# Shaping a minibinder for an RloB domain

The surface we want to look at is a patch of loops and short helical stretches on a bacterial RloB domain-containing protein. An 87-residue minibinder covers it with its first and fourth helices.

The target: MSKKRNVPAHGRKAARSRRPRKRRFLVVAGGAVTEKQYFKQLESLYDVIIDYQQKNNSPKQLAELAVKLKREDKRDTSTDCYERIWVVVDVDDFHDHGEAARICNDNGIELIISNPCFEVWLLDYVKACPSSYTLTPDVESAAAEAKVVGGTRNKYINTELIDKEHLEAAIHNAARHNTTENRQGRNRLAPNHEQEYAPWTDMPKVIEALQQASDNSK

The starting binder: SKLSENDEYAVKYLKNKRPDLEKDPELASAIDELIEAIENQKSPEEIIAKAEKAIKVLEQRGLPPGLKKYLKNLLEHVVRQARKRMQ

In silico complex, binder last:
Amino acid sequence: MSKKRNVPAHGRKAARSRRPRKRRFLVVAGGAVTEKQYFKQLESLYDVIIDYQQKNNSPKQLAELAVKLKREDKRDTSTDCYERIWVVVDVDDFHDHGEAARICNDNGIELIISNPCFEVWLLDYVKACPSSYTLTPDVESAAAEAKVVGGTRNKYINTELIDKEHLEAAIHNAARHNTTENRQGRNRLAPNHEQEYAPWTDMPKVIEALQQASDNSK
Amino acid sequence: SKLSENDEYAVKYLKNKRPDLEKDPELASAIDELIEAIENQKSPEEIIAKAEKAIKVLEQRGLPPGLKKYLKNLLEHVVRQARKRMQ
Repeated sequence: MSKKRNVPAHGRKAARSRRPRKRRFLVVAGGAVTEKQYFKQLESLYDVIIDYQQKNNSPKQLAELAVKLKREDKRDTSTDCYERIWVVVDVDDFHDHGEAARICNDNGIELIISNPCFEVWLLDYVKACPSSYTLTPDVESAAAEAKVVGGTRNKYINTELIDKEHLEAAIHNAARHNTTENRQGRNRLAPNHEQEYAPWTDMPKVIEALQQASDNSK
Repeated sequence: SKLSENDEYAVKYLKNKRPDLEKDPELASAIDELIEAIENQKSPEEIIAKAEKAIKVLEQRGLPPGLKKYLKNLLEHVVRQARKRMQ
């Protein structure tokens, strides 16, 4: 007897349309508001299912949760397997990103880091983050000042700036601050040296995967 | 009275990097003097002076480039916050 799984449901299909089944993606993340809103926007933009599982956990613990959810998904014959699984984390004051990366790599899961925080990626929609944007308070202030976030505690994205039109610029801007030097630190993930590869974001990898999925579904 | 969120942030991360400086007593001392000035809520002018002294010492060191960059940015953040209080 199968027990009910904690597998996110399919998105609602248009009643008058017969389309191929939507491709399914999973995000496991610590962010409760900003990142969740952003991935919901990507779900709409690319016409895919992006299930979002949030826990206030360390990067390692989130990677472990993602492995558990991947196993549950494989056992669930009522849906197609997740095409990609992303563990989306900030650097913050965590030190276990290297352990999270090992767990993800061993299980076909992708670790997506933004350093110091996700707002680096949001700022990339409007400018290339300067090399001085290495501290969470500076990045959060810059994001609020640039109006890419607002509302209560500046947790809500501004969909007039965070949209399809500015997305290509965001990818280009991320490439400018994701320098070769910072990539070396990102690849090593040495504990207590996390702030040394800022600013950084892996989010362009997520966008590239979704763009490829969208192109292949034409 | 209690420290501001920006001062708490600065002290937390300066202390976090302090072990990396144990073999450099001049830099460590400059950082410790800055931490003490912030925790005792010294004037913005004194905090700026100690942060700029620490930057000067830092730039003379052969630290790993990432650590050096991070510490410089953190010290400059301290200077910027202290300058806002002088306005």

Every structure and change in binding you will see is computed, and none is confirmed by measurement.

At the start, the binder's Y9, Y70, L74 and H77 gather around the target's L135, while binder K12 and R80 form salt bridges with target D93 and D138. Each candidate is built on the best design so far, the incumbent, and compared with it. Substitutions always refer to the binder.

## 1. K12R/D20E

K12R/D20E is a predicted loss for binding. On helix 1, K12 pairs with the target's D93, and D20 grazes its H193. Both substitutions preserve charge while lengthening the side chain, yet the complex can no longer be modelled reliably. We cannot tell which is responsible.

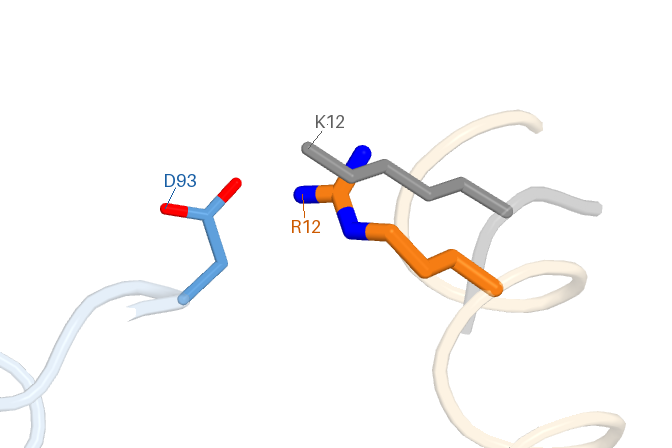
K12R beside target D93, with the old side chain in gray, the new in orange and the target in blue. Only one of the repeated predictions is pictured each time, with dashes for its possible hydrogen bonds; the text goes by what most predictions agree on, which may be fewer bonds.

## 2. K12V

Predicted binding after K12V is reduced. Valine is short and uncharged, so it cannot replace the salt bridge to target D93, and again no dependable arrangement emerges. That suggests the lysine helps hold helix 1 in place.

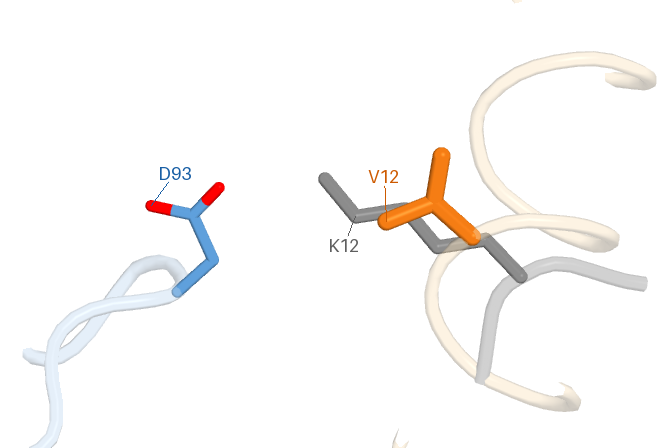
K12V with target D93.

## 3. H77A

Computed affinity following H77A turns out lower. On helix 4, histidine rests against target L135 and hydrogen-bonds to D138. Alanine removes the ring that does both jobs, and the binder's placement becomes uncertain. We stay with the starting design.

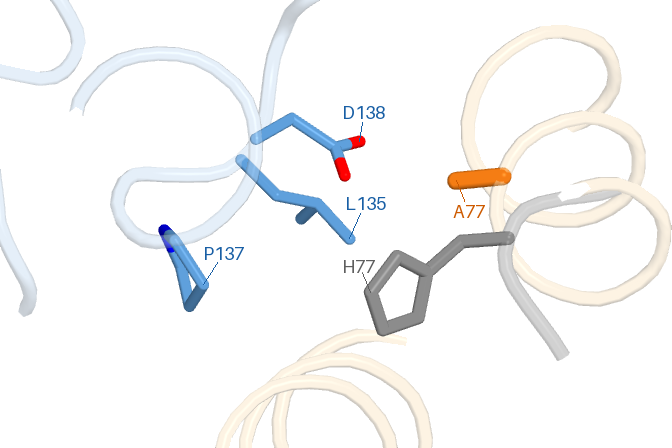
H77A with target L135, P137 and D138.

## 4. H77F

H77F yields a much tighter binder in the model. Phenylalanine gives up the hydrogen bond to target D138 but lies against both L135 and P137. Elsewhere, binder Y13 gains hydrogen bonds to the backbone of target D92 and D93, and binder N73 settles against target S132.

Taken with the alanine result, this suggests that covering the leucine and proline with a ring matters more than the polar contact. H77F becomes the incumbent.

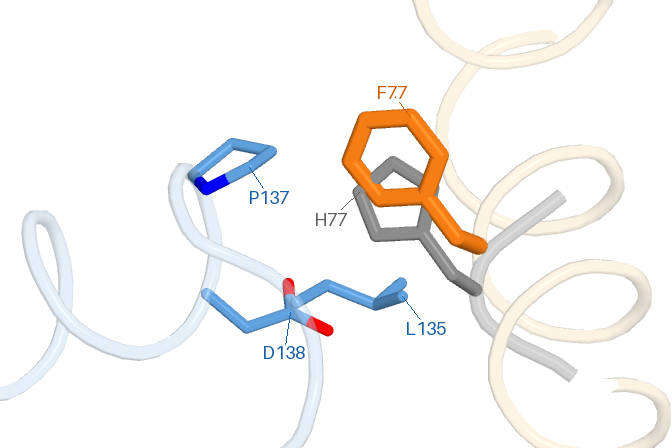
H77F with target L135, P137 and D138.

## 5. Y70I

Y70I is a large predicted loss. The tyrosine on helix 4 spans target L135 and Q195, whereas isoleucine touches Q195 and E196 and lets go of L135. Contacts around target D93 also rearrange, with binder K12 and Y13 losing their packing there. A short, branched side chain probably cannot bridge the two stretches of target as a ring does.

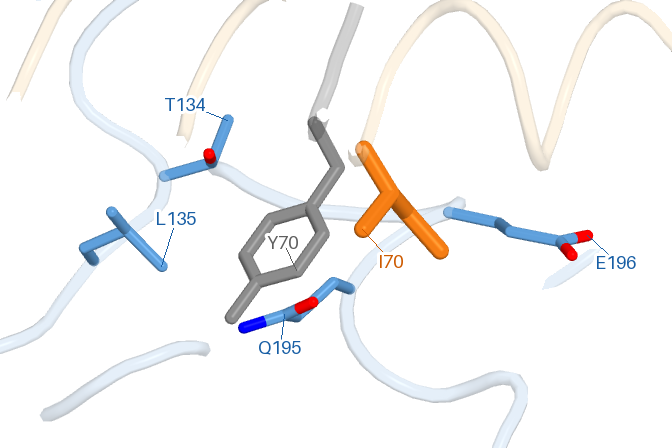
Y70I with target T134, L135, Q195 and E196.

## 6. K17R/N73Q

With K17R/N73Q, modelled binding falls sharply. On helix 1, K17 hydrogen-bonds to the backbone of target N192 and forms a salt bridge with E196; arginine merely brushes H95 and N192. On helix 4, glutamine keeps N73's hydrogen bond to target T134 but loses its backbone hydrogen bond and packing at S132.

Binder L67 and K69 lose contacts too. Either longer side chain could be upsetting the fit.

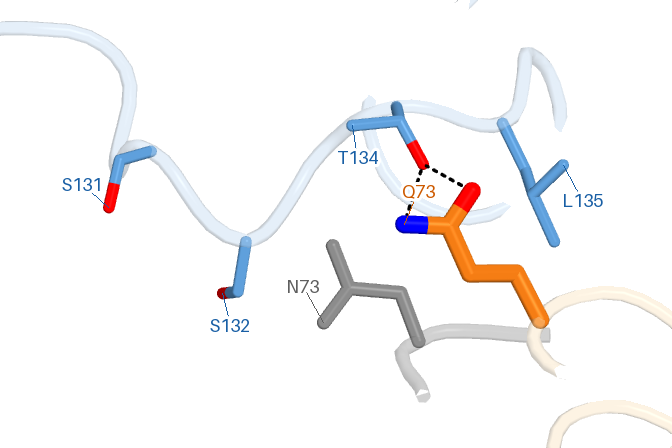
N73Q with target S131, S132, T134 and L135.

## 7. N73D

Affinity following N73D is predicted to be far lower. Aspartate is nearly asparagine's shape and still bonds to target T134, but both contacts with S132 vanish. A new bond from binder K69 to the target's S131 backbone does not compensate. The likely trouble is that a neutral amide, which can donate hydrogen bonds, has become a charged group that only accepts them.

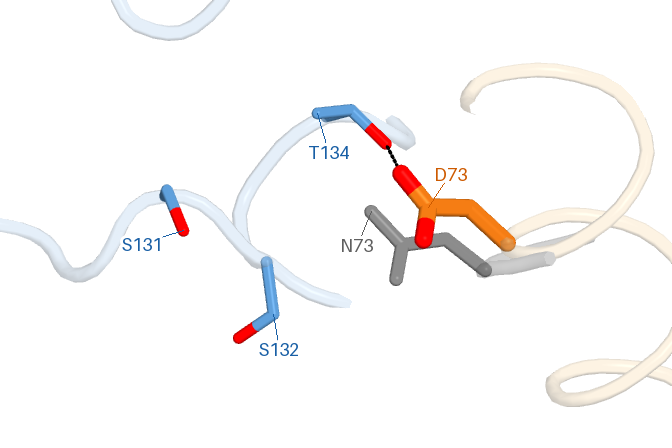
N73D with target S131, S132 and T134.

## 8. N6L/R80Q

N6L/R80Q yields a binder expected to be much looser. Leucine on helix 1 only skims target P137, just as asparagine does. Glutamine on helix 4 loses R80's salt bridge to target D138 and finds no lasting partner, while binder N73 slips off target S132. The missing charge pair is the natural suspect, although this candidate does not isolate it.

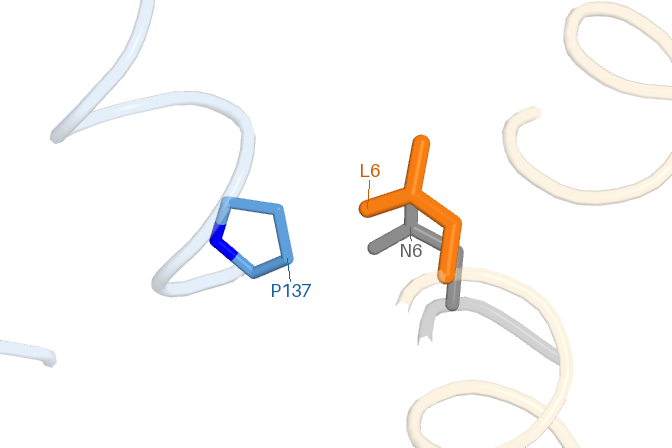
N6L with target P137.

## 9. Y70F/N73K

Y70F/N73K is a loss for predicted binding. Phenylalanine preserves tyrosine's packing against target L135 and Q195. Lysine still touches target S132 but forfeits asparagine's hydrogen bonds to that residue and T134. The contacts therefore point toward position 73 as the likelier cause.

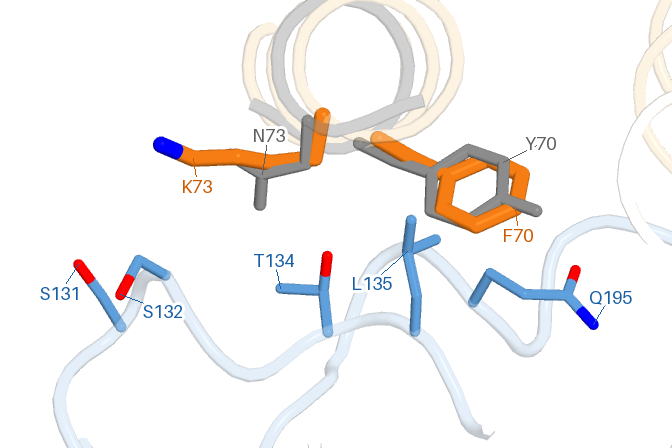
Y70F/N73K with target S131, S132, T134, L135 and Q195.

## 10. L67K/L74Y

After L67K/L74Y, computed binding is greatly reduced. These two helix 4 leucines lie against target E196 and L135, respectively. Lysine might seem a good match for a glutamate, but no trustworthy complex is predicted. Tyrosine may crowd L135, or lysine may disturb the packing; we cannot separate the two.

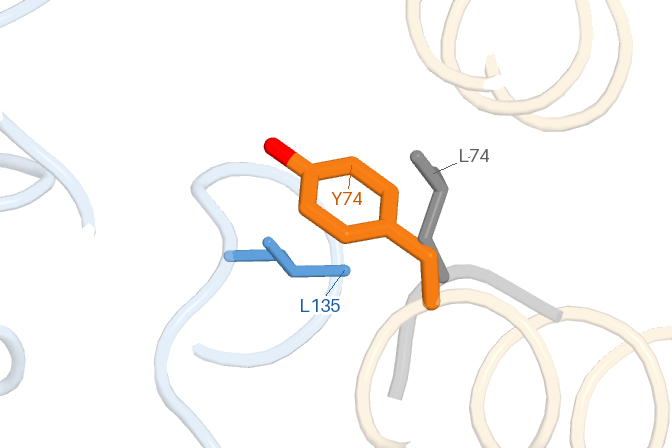
L74Y with target L135.

## 11. N16L

Predicted affinity following N16L turns out higher. The asparagine on helix 1 makes only glancing contact with target H95, N192 and Q195. Leucine packs against H95, plausibly giving that ring a nonpolar partner without sacrificing any steady hydrogen bond. N16L joins H77F in the incumbent.

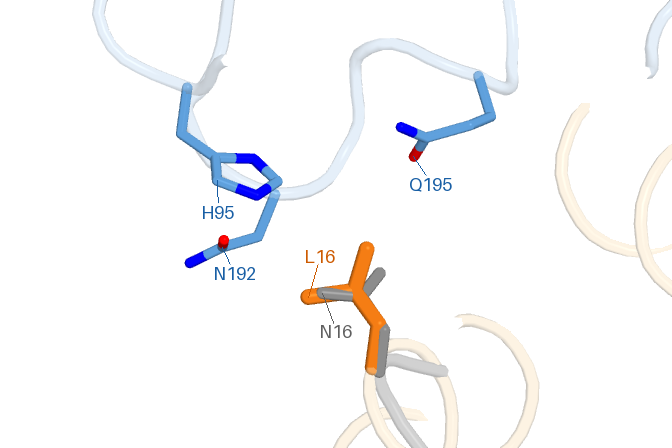
N16L with target H95, N192 and Q195.

## 12. N6R

N6R yields a binder about equivalent to the incumbent in the model. Where asparagine grazes target P137, arginine reaches S141 and forms a hydrogen bond. Meanwhile, binder K17 loses one to target Q195. The changes may offset each other, and we keep N6.

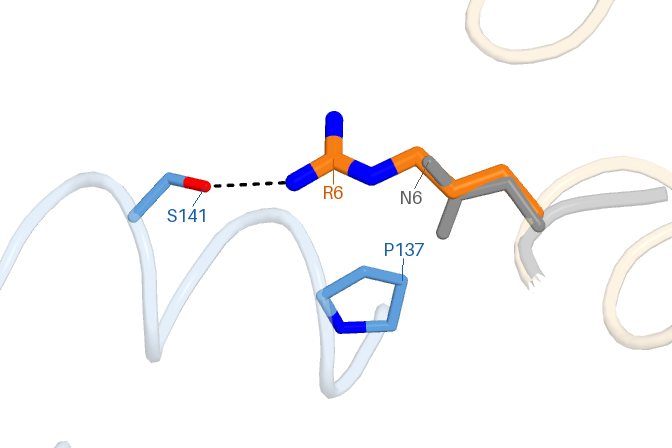
N6R with target P137 and S141.

## 13. K69R/N73R

K69R/N73R is a heavy loss for modelled binding. K69, on helix 4, bonds to the backbone of target A198, while its replacement holds no steady contact. R73 still touches target S132, but trades the T134 hydrogen bond for bonds to S131. Two long, positive side chains a helical turn apart may be competing for room.

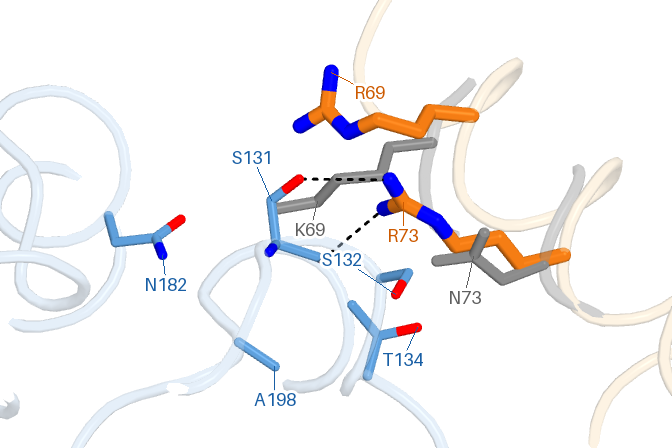
K69R/N73R with target S131, S132, T134, N182 and A198.

## 14. N6Y

Predicted binding after N6Y is essentially unchanged. Tyrosine turns a slight touch on target P137 into real packing, and the contacts do not explain why that brings no benefit. Together with the arginine result, it suggests a tolerant position at the edge of the interface. N6 stays.

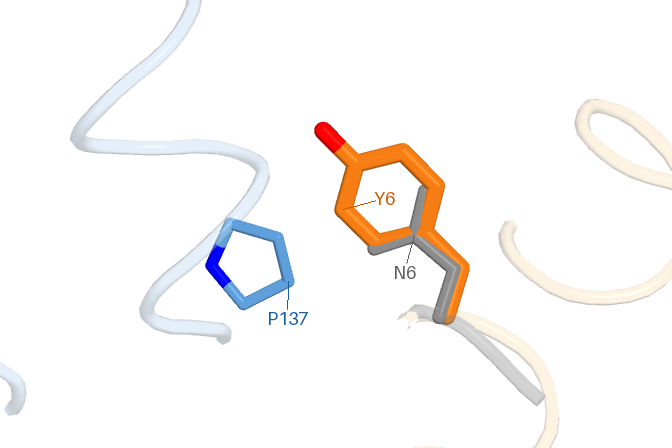
N6Y with target P137.

## 15. K69R/Y70F

Computed affinity following K69R/Y70F comes out higher. This time R69 keeps the bond to the target's A198 backbone, adds one to N182 and leans against S131. F70 retains the packing on target L135 and Q195, so the tyrosine hydroxyl appears dispensable.

Notice that each substitution has appeared in a losing candidate, both times alongside a replacement of N73. Arginine's extra contacts could explain the gain, but neither substitution is tested alone. Both enter the incumbent.

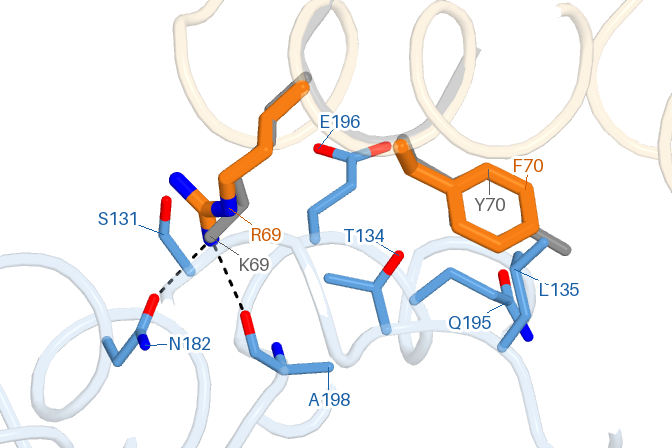
K69R/Y70F with target S131, T134, L135, N182, Q195, E196 and A198.

## 16. L16F

L16F yields a binder predicted to match the incumbent roughly. Phenylalanine keeps leucine's contact with target H95 and extends to N192, while binder G66 loses its backbone hydrogen bond to target E181. Either nonpolar side chain seems to serve, and leucine stays.

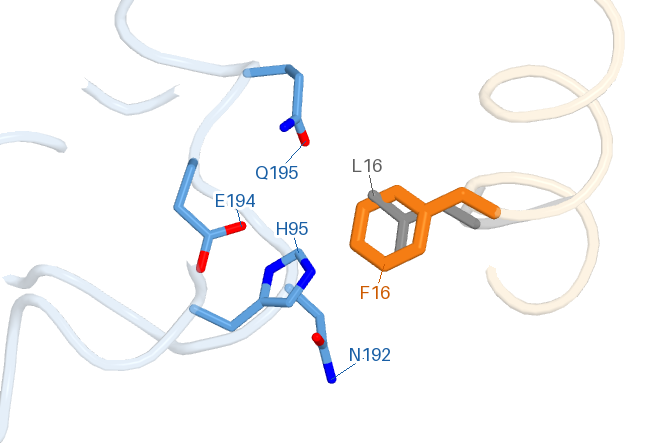
L16F with target H95, N192, E194 and Q195.

## 17. G66K

G66K is a predicted loss for binding. Glycine, on helix 4, bonds to target E181 through its backbone. Lysine instead touches E181, Q195 and E196 and hydrogen-bonds to N182. But binder R69 loses its own bond to N182, and N73 its packing on target S132. The added side chain apparently gains contacts at its neighbors' expense, so we keep glycine.

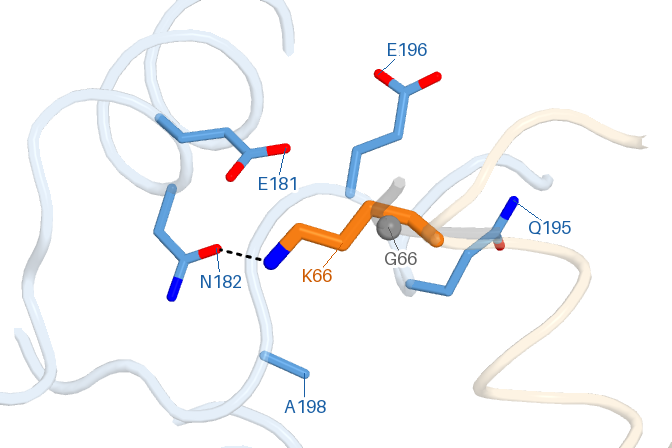
G66K with target E181, N182, Q195, E196 and A198.

## What this target wants

The best design overall carries N16L/K69R/Y70F/H77F. Its interface is modelled with confidence, and it is predicted to bind far better than the starting binder.

Its sequence: SKLSENDEYAVKYLKLKRPDLEKDPELASAIDELIEAIENQKSPEEIIAKAEKAIKVLEQRGLPPGLKRFLKNLLEFVVRQARKRMQ

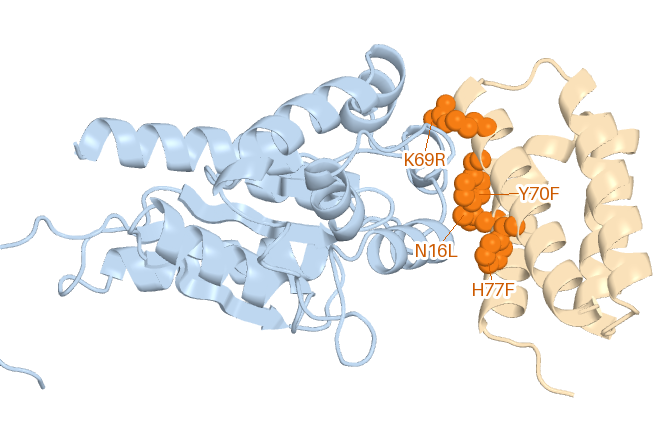
The whole final complex, with the target in pale blue, the binder in pale orange and the side chains changed from the start as orange spheres.

The predictions favor a nonpolar cluster around target L135 and P137, supplied by the binder's Y9, L74 and aromatic rings at 70 and 77, with phenylalanine preferred at 77. Position 16 does well with leucine or phenylalanine against target H95.

Around that center, they favor well-fitted polar contacts. Binder K12 and R80 pair with target D93 and D138, Y13 bonds to the target backbone at D92 and D93, and K17 reaches N192, Q195 and E196. Binder N73 fits against target S132 and T134, and R69, in company with F70, reaches N182 and A198. Several of these residues are tested only in pairs, and Y9 and Y13 are never varied.

The predictions argue against trading the rings at 70 and 77 for smaller side chains, removing lysine at 12, or putting lysine at 66. Every candidate that replaces N73 also fares worse. Finally, position 6 shows that an extra contact at the rim need not improve predicted binding.